The target is a periplasmic heavy metal sensor.

Target sequence: MKAMKVLMVAILAGGMLSSPLLAQPPKEKRVRERIQMLRMWKLTEELDLTEKEAAELFPIFGKYEKKRAKLHHQRRRLLEKLRGLTQKGAPPERVNEVIRKLEANSRELSRMREEEWEEVKRVLTPDQQARYILFHERFARDMWRMIQKKRKKGKEWR

Starting minibinder sequence: DEDPLEFFVRILLRNSKNFPFLLPLVSPLAEAAPRGDPEAREIVEELMQNPKPPSRASLAKLAGIFFENFDDFFDDDDLDIIEEYIYDIFFD

This is the structural model for those sequences.
């Protein structure tokens, strides 16, 4: 099953590769790409995007998702390091160094959100900008409900 | 009046270098084929027998199934990543 799934992905990834590659993208990347696709689809409908608007917006979304993926990879490494230092009772100086790096990482993630919004604003009308903001509140709420529902089902047999 | 899913897929394909994979559309449907969606199964089987880029119409159909059944394509291990994404796009 996994081998067949990997083969199909390689076929559909565009090159129609003659050499079957069994490697899959990391799980985190696949999950984020699925959500990103849903978000882009729902935004296309919510904002009634024209072909020109979609062609300008989609590269922006791709660019910032790529940047965020790097920052999250870095963040996971920093959190793993912090957990290890805490478990062995490392000196406060070592712990504070990692905390400062996590703070810088968090500031960069916030800056990505602000920069993405500034680029998106230049493409959208004021009405579309308002719908964009309201959409993301609603999208986050809907996704959060899905998460809670699935966690509730996982405990159903107790 | 172009079908909205075909429009969406057309724009994605035009920008494929910024979205290097349409994996979110294909991988879940490959998992759904054993679940008895006959159109998804047929598309997957055709691709397995005759490797070629899927048509825009086939991609749009796969996308529709994926979007309508979105909840089915995540397991318990994925939920933390979904939360991560929500915080990335959350408007303060």
């Amino acid at each position: 099953m996994k081998a067949m799934k990997v083969l199909m992905v390689a076929i559909l990834a565009g090159g129609m590769l003659s050499s079957p590659l069994l490697a899959q993208p990391p799980k985190e990347k696949r999950v984020r790409e699925r959500i990103q696709m849903l978000r882009m689809w729902k935004l296309t409908e919510e904002l009634d995007l024209t072909e020109k608007e979609a062609a300008e917006l989609f590269p922006i979304f791709g660019k910032y998702e790529k940047k965020r993926a790097k920052l999250h990879h870095q963040r996971r490494r920093l959190l793993e390091k912090l957990r290890g230092l805490t478990q062995k009772g490392a000196p406060p100086e070592r712990v504070n160094e990692v905390i400062r790096k996590l703070e810088a990482n968090s500031r960069e993630l916030s800056r990505m959100r602000e920069e993405e919004w500034e680029e998106v604003k230049r493409v959208l009308t004021p009405d579309q900008q308002a719908r964009y903001i309201l959409f993301h509140e609603r999208f986050a709420r809907d996704m959060w409900r899905m998460i809670q529902k699935k966690r509730k089902k996982g405990k159903e047999w107790r | 009046d172009e079908d909205p899913l075909e429009f969406f897929v057309r724009i994605l394909l035009r920008n494929s270098k910024n979205f290097p994979f349409l994996l979110p559309l294909v991988s879940p449907l490959a998992e759904a084929a054993p679940r008895g969606d006959p159109e998804a199964r047929e598309i997957v089987e055709e691709l397995m027998q005759n490797p070629k880029p899927p048509s825009r119409a086939s991609l749009a159909k796969l996308a529709g199934i994926f979007f309508e059944n979105f909840d089915d394509f995540f397991d318990d291990d994925d939920l933390d990543i979904i939360e991560e994404y929500i915080y990335d796009i959350f408007f303060d």

All structures here are predicted, and every binding outcome is computed from those models rather than measured.

## Mutant 1: N18R/P24E

N18R/P24E is predicted to leave the binder holding the target about as tightly as the starting design, which remains the parent. R18 lies against target P59, as the asparagine did. E24 gives up the proline's contact with target M37 and brings a negative charge near target E33. That looks unhelpful, but the pair shows no clear net cost.

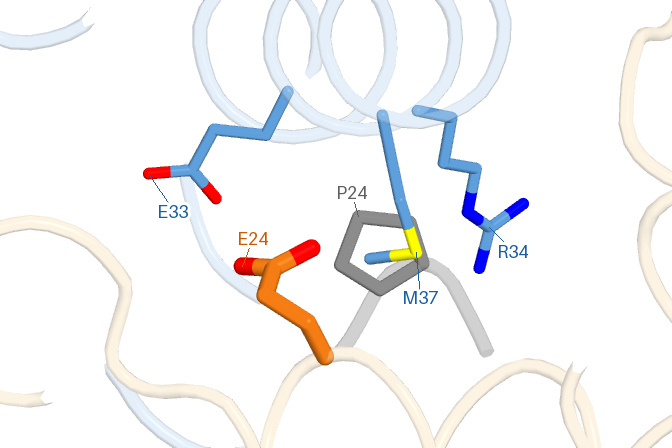
P24E beside target E33, R34 and M37, with the old side chain gray, the new one orange and the target residues blue. Each close-up shows one of several predicted models, with close polar atoms joined by dashes; some don't hold up in repeat predictions, and the text doesn't count them.

## Mutant 2: N18L/F90L

With N18L/F90L, the modelled association is favored over the parent's. L18 keeps target P59 and also reaches F58, plausibly because leucine suits this nonpolar patch better than an amide does. L90 stays against target A140, though its backbone hydrogen bond to R113 goes.

The binder also resettles. Its N15, K17 and F21 pick up target A55, P59 and F58 respectively, while some contacts from its I11, L12 and N15 lapse. Neither mutation can be credited alone, and both go forward in the new parent.

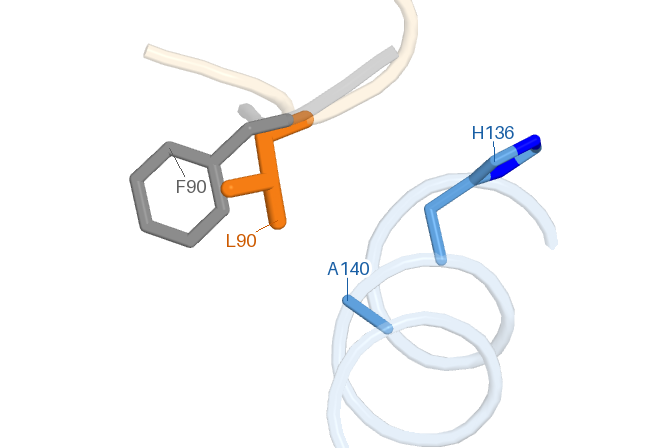
F90L with target H136 and A140.

## Mutant 3: F7M/D92Q

Carrying F7M/D92Q, the design is predicted to be a weaker binder than the parent. F7, in the first helix, spreads across target T44, T50 and E51, whereas methionine only grazes T44. Terminal Q92 gains a contact with target R113, and binder I86 one with W144, but these apparently fail to make up for the ring's broad surface.

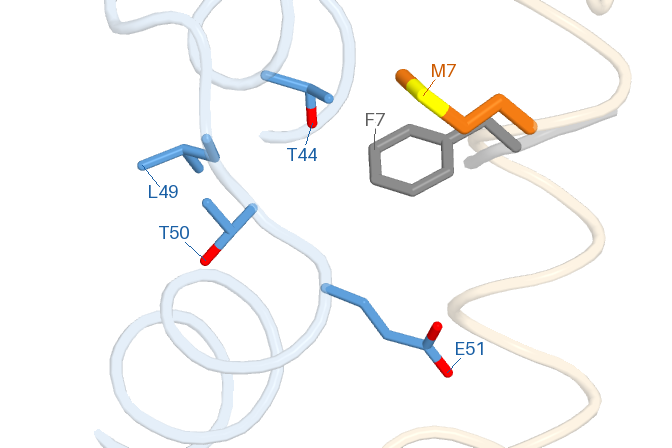
F7M with target T44, L49, T50 and E51.

## Mutant 4: N50P/E84G/Y85H

In the models, N50P/E84G/Y85H is strongly unfavorable to binding. Loop position 50 has no lasting contact in either form, so suspicion falls on the fifth helix. There, glycine removes E84's salt bridges to target R32 and R76 and its hydrogen bond to H72, and may also loosen the helix. Y85 nestles among target R32, I35, Q36 and R39, hydrogen bonding to the last two; the shorter histidine retains only I35.

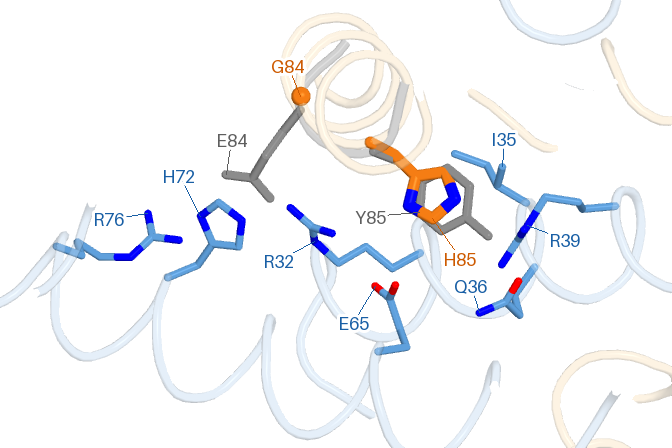
Y85H and E84G with target R32, I35, Q36, R39, H72 and R76.

## Mutant 5: L62V/I65L/F67I

L62V/I65L/F67I is expected to loosen the binder's hold. All three positions are in the fourth helix, but only 67 consistently meets the target. Phenylalanine covers target M37, L38 and W41, while isoleucine misses M37, which also loses its contact with binder F21. Poorer coverage of this hydrophobic patch is a likely cause, although the other two mutations could disturb the binder's own packing.

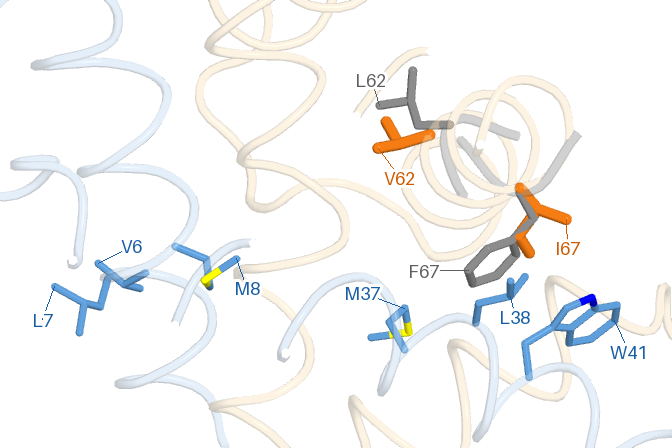
F67I and L62V with target V6, L7, M8, M37, L38 and W41.

## Mutant 6: P28A/I65V/F67V

For P28A/I65V/F67V, the computed association is disfavored relative to the parent's. A28 still meets target R34, and position 65 stays out of the interface. V67, like the isoleucine before it, holds target L38 and W41 but loses M37, and binder P4 comes away from W41. Neither mutant isolates position 67, but together they suggest that a smaller, beta-branched side chain is a poor substitute for the ring.

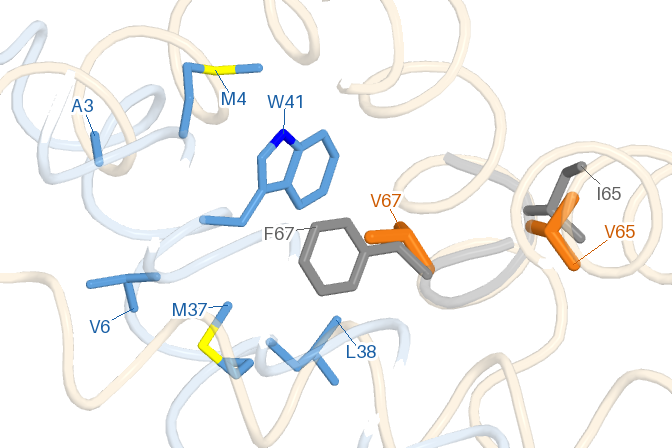
F67V and I65V with target A3, M4, V6, M37, L38 and W41.

## Mutant 7: I11V/I89H

Carrying I11V/I89H, the design is predicted to bind much like the parent, which is kept. V11 retains target E51 but no longer reaches A54. H89 stays against target R39 and H136, trading the isoleucine's contact with F139 for hydrogen bonds to R39 and R68. The site has both polar and nonpolar walls, which may be why either side chain serves.

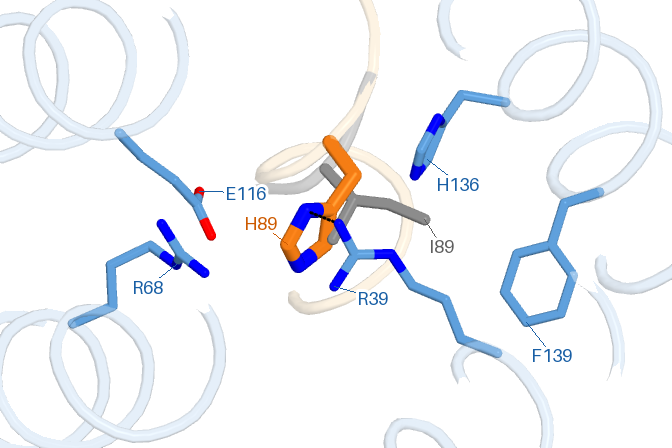
I89H with target R39, R68, E116, H136 and F139.

## Mutant 8: L25V/I43V

Placed in the parent, L25V/I43V comes out as unfavorable to predicted binding. V25, in the second helix, still touches target M37, and position 43 has no regular partner on the target, so the direct contacts explain little. The neighbors do change: binder F21 loses target M37 and F58, and N15 loses A55, while binder L12 gains M37. Perhaps the shorter side chains alter how this face is supported.

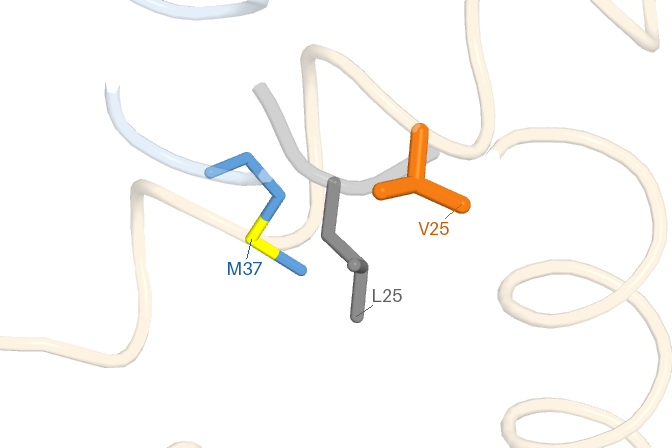
L25V beside target M37.

## Mutant 9: D80E/E84D

D80E/E84D leaves the predicted grip about as tight as before, and the parent stands. E80 drops the salt bridge to target R151. D84 still touches target H72, but loses the bridges to R32 and R76 and sits near the negative charge of E28. Binder I86 gains target W144. These salt bridges seem dispensable, which points toward Y85H, or the introduction of glycine or proline, as the trouble in mutant 4.

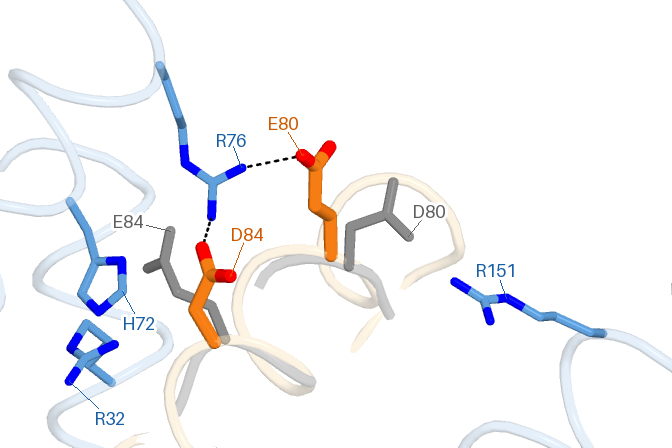
E84D and D80E with target R32, H72, R76 and R151.

## Mutant 10: A30I/E39V/F67K

With A30I/E39V/F67K, the modelled association is heavily disfavored relative to the parent's. Binder I30 adds target A13 to an existing contact with L12, and binder position 39 remains uninvolved. K67 abandons target M37 and L38 and only brushes W41, and the binder settles differently. Putting a charge against that greasy patch is the likeliest culprit, in keeping with the earlier replacements of F67.

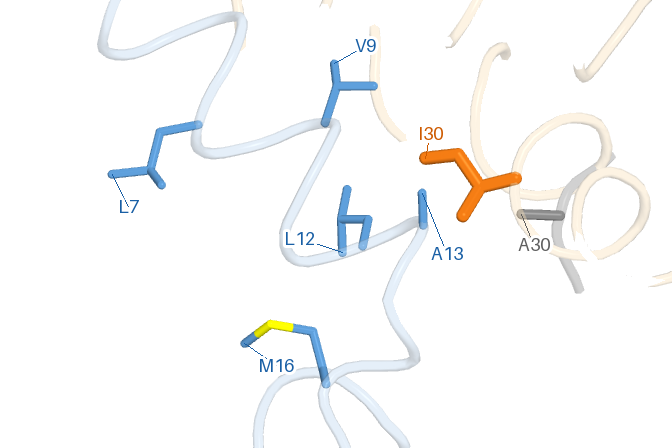
A30I with target L7, V9, L12, A13 and M16.

## Mutant 11: F66M/L79V/Y85M

Carrying F66M/L79V/Y85M, the design is predicted to be a much weaker binder. All three positions lose contact. M66 merely skims target R34 and M37, where the ring rested, and V79 keeps target I147 but falls short of K150 and R151. M85 retains target R32 and I35 without the tyrosine's hydrogen bonds to Q36 and R39. Losing those bonds again accompanies a large setback, though the blame may be shared.

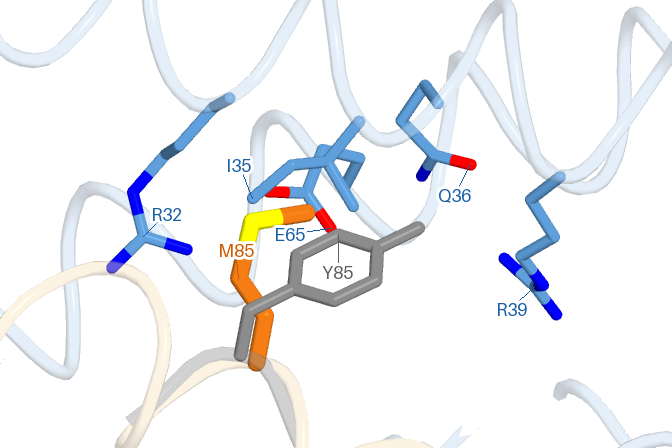
Y85M with target R32, I35, Q36, R39 and E65.

## Mutant 12: F8I/E31Q/D88W

F8I/E31Q/D88W is computed to be highly unfavorable to binding. The mutant cannot be placed reliably on the target, so we can only read what the parent had. F8 sits among target M37, M40, W41 and F58, and E31 pairs with target R30 and R34. D88 bridges target R32 and R68 and hydrogen bonds to H72. Losing the aromatic anchor, removing either charge, or crowding tryptophan into a basic site could each contribute.

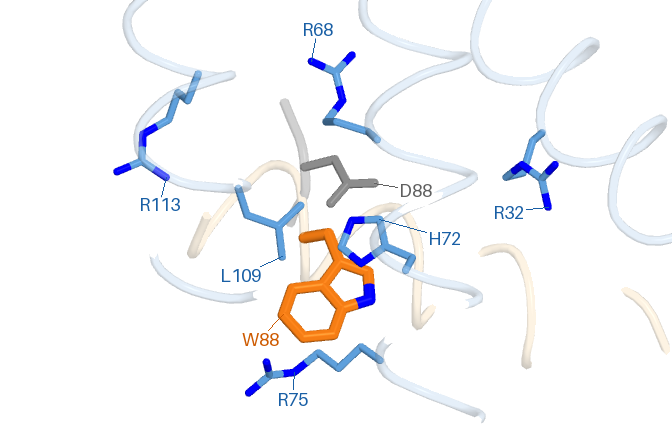
D88W with target R32, R68, H72, R75, L109 and R113.

## Mutant 13: N15Q/F21Y/E83Q

N15Q/F21Y/E83Q is predicted to leave the binder less tightly bound. Y21 hydrogen bonds to target Q36 and keeps M40, but leaves M37 and F58, as though the hydroxyl draws the ring off its hydrophobic seat. Q15 makes only glancing contact with target A55 and P59. Q83 stays on target W144 without the salt bridge to R151. The new hydrogen bond apparently does not repay these combined losses.

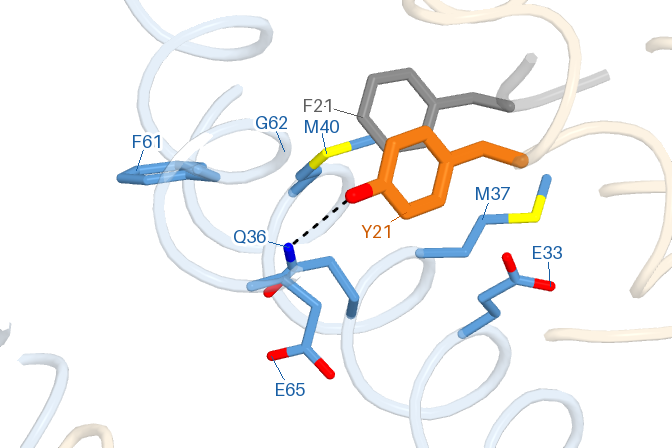
F21Y with target E33, Q36, M37, M40 and F61.

## Mutant 14: R14Y/P28W/L90Y

For R14Y/P28W/L90Y, the predicted association is far less favorable than the parent's. Y14 forfeits the arginine's salt bridge to target E51, and W28, for all its bulk, hardly meets target R34. Y90 does add target H136 and F139 to A140, but the binder moves, and its F7, I11 and N15 lose target T50, A54 and A55 respectively. Losses around the first helix may outweigh the gains at the tail.

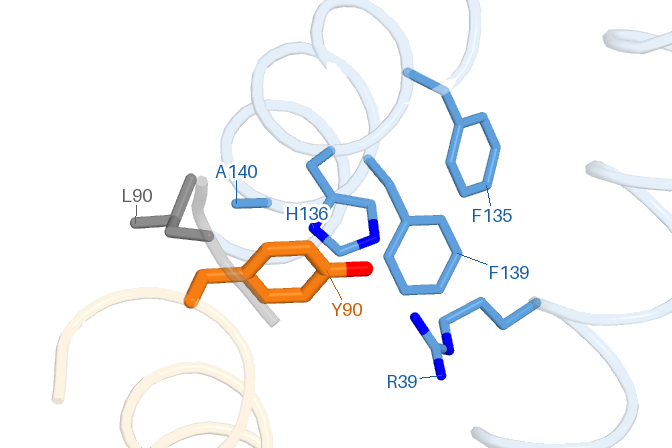
L90Y with target R39, F135, H136, F139 and A140.

## Mutant 15: D71T/L90Q

Carrying D71T/L90Q, the design is expected to bind about as well as the parent, so neither mutation is adopted. T71 preserves the contact with target M146 and the hydrogen bond to K150; that bond involves the backbone, which probably explains the tolerance. Q90 only lightly touches target R113 and A140, suggesting that leucine is not essential there.

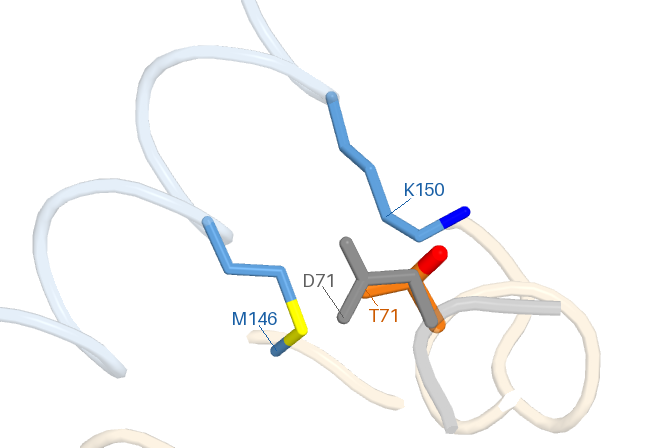
D71T with target M146 and K150.

## Mutant 16: L25R/F73L

In the parent, L25R/F73L is modelled as very unfavorable to binding. L73 preserves the backbone hydrogen bond to target R34, but R25 loses M37 and finds no stable replacement. The binder repositions, with its P4, F8 and I11 losing target W41, M37 and A54 respectively, despite new contacts from the fourth helix. A long, charged side chain probably cannot occupy the leucine's nonpolar niche.

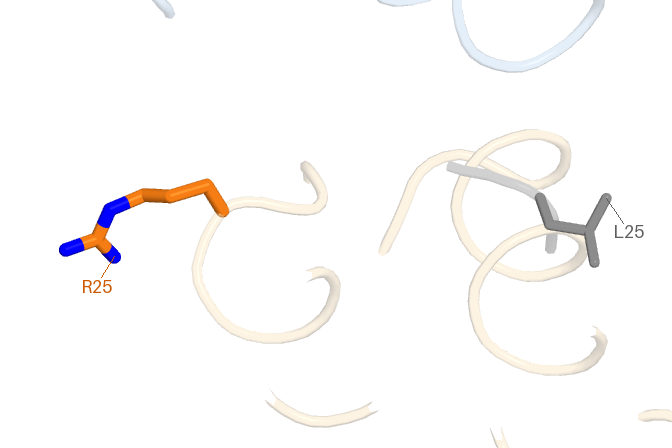
L25R, with the old binder superimposed on the new pose and no target residue near enough to draw.

## Mutant 17: R10K/F70Y/F73Y

R10K/F70Y/F73Y is predicted to tighten binding, and all three mutations are carried forward. Y70 keeps target L38 and M143 and exchanges R34 and I35 for M146. Y73 retains the backbone hydrogen bond to target R34, while K10 loses the salt bridge to E51. Elsewhere, binder F8 gains target T44. Better-seated rings may help, but neither new hydroxyl shows a hydrogen bond to the target, and the contacts do not clearly explain the gain.

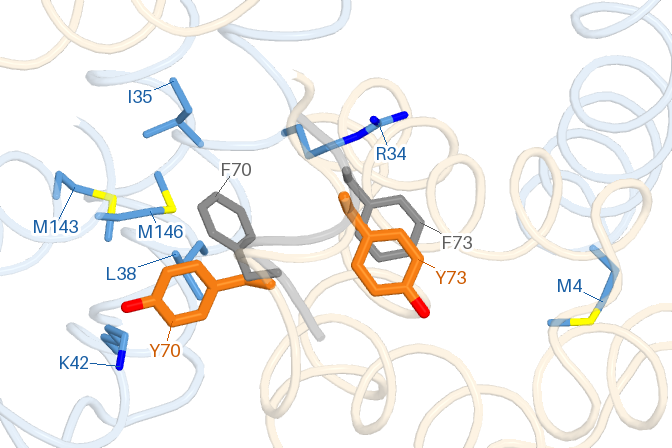
F70Y and F73Y with target R34, I35, L38, K42, M143 and M146.

## The resulting design

The best design is mutant 17, which carries R10K/N18L/F70Y/F73Y/F90L relative to the start. It is predicted to bind far better than the starting design, and its interface is modelled with confidence.

Final sequence: DEDPLEFFVKILLRNSKLFPFLLPLVSPLAEAAPRGDPEAREIVEELMQNPKPPSRASLAKLAGIFFENYDDYFDDDDLDIIEEYIYDILFD

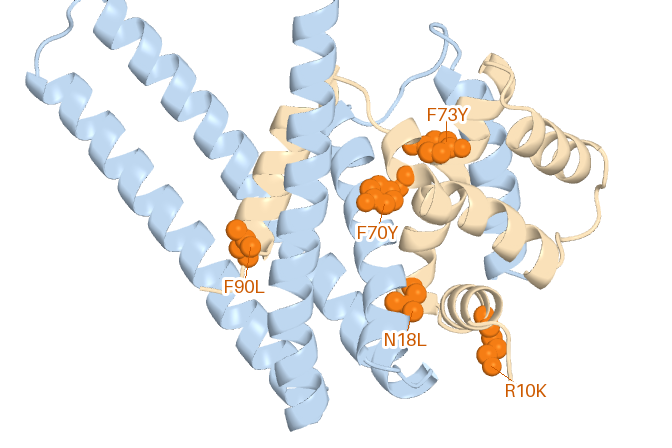
The whole final complex, with the target pale blue, the binder pale orange and the side chains that differ from the start as orange spheres.

## What this target wants

The predictions favor broad hydrophobic coverage of target M37, L38, M40, W41 and F58. On the binder, that means phenylalanines at 8, 21 and 67 and leucines at 18 and 25, with F7 covering neighboring target T44. Tyrosines at 70 and 73 are favored in combination with K10. Since mutations always came in groups, these individual preferences are inferences.

Along the fifth helix, the models favor Y85, which offers both a ring and hydrogen bonds to target Q36 and R39. They also support keeping leucine at 79 and, more tentatively, an acid at 88 facing target R32 and R68. Binder positions 11, 24, 71, 80, 84, 89 and 90 tolerate at least some change, and several salt bridges can go without a clear net penalty.

The predictions argue against charges at binder positions 25 and 67, against shrinking the aromatic anchors, and against adding bulky rings at 14, 28 and 90 together. A new contact seems worth little if it comes at the price of the packing around target M37 and F58 or the seating of the binder's first helix.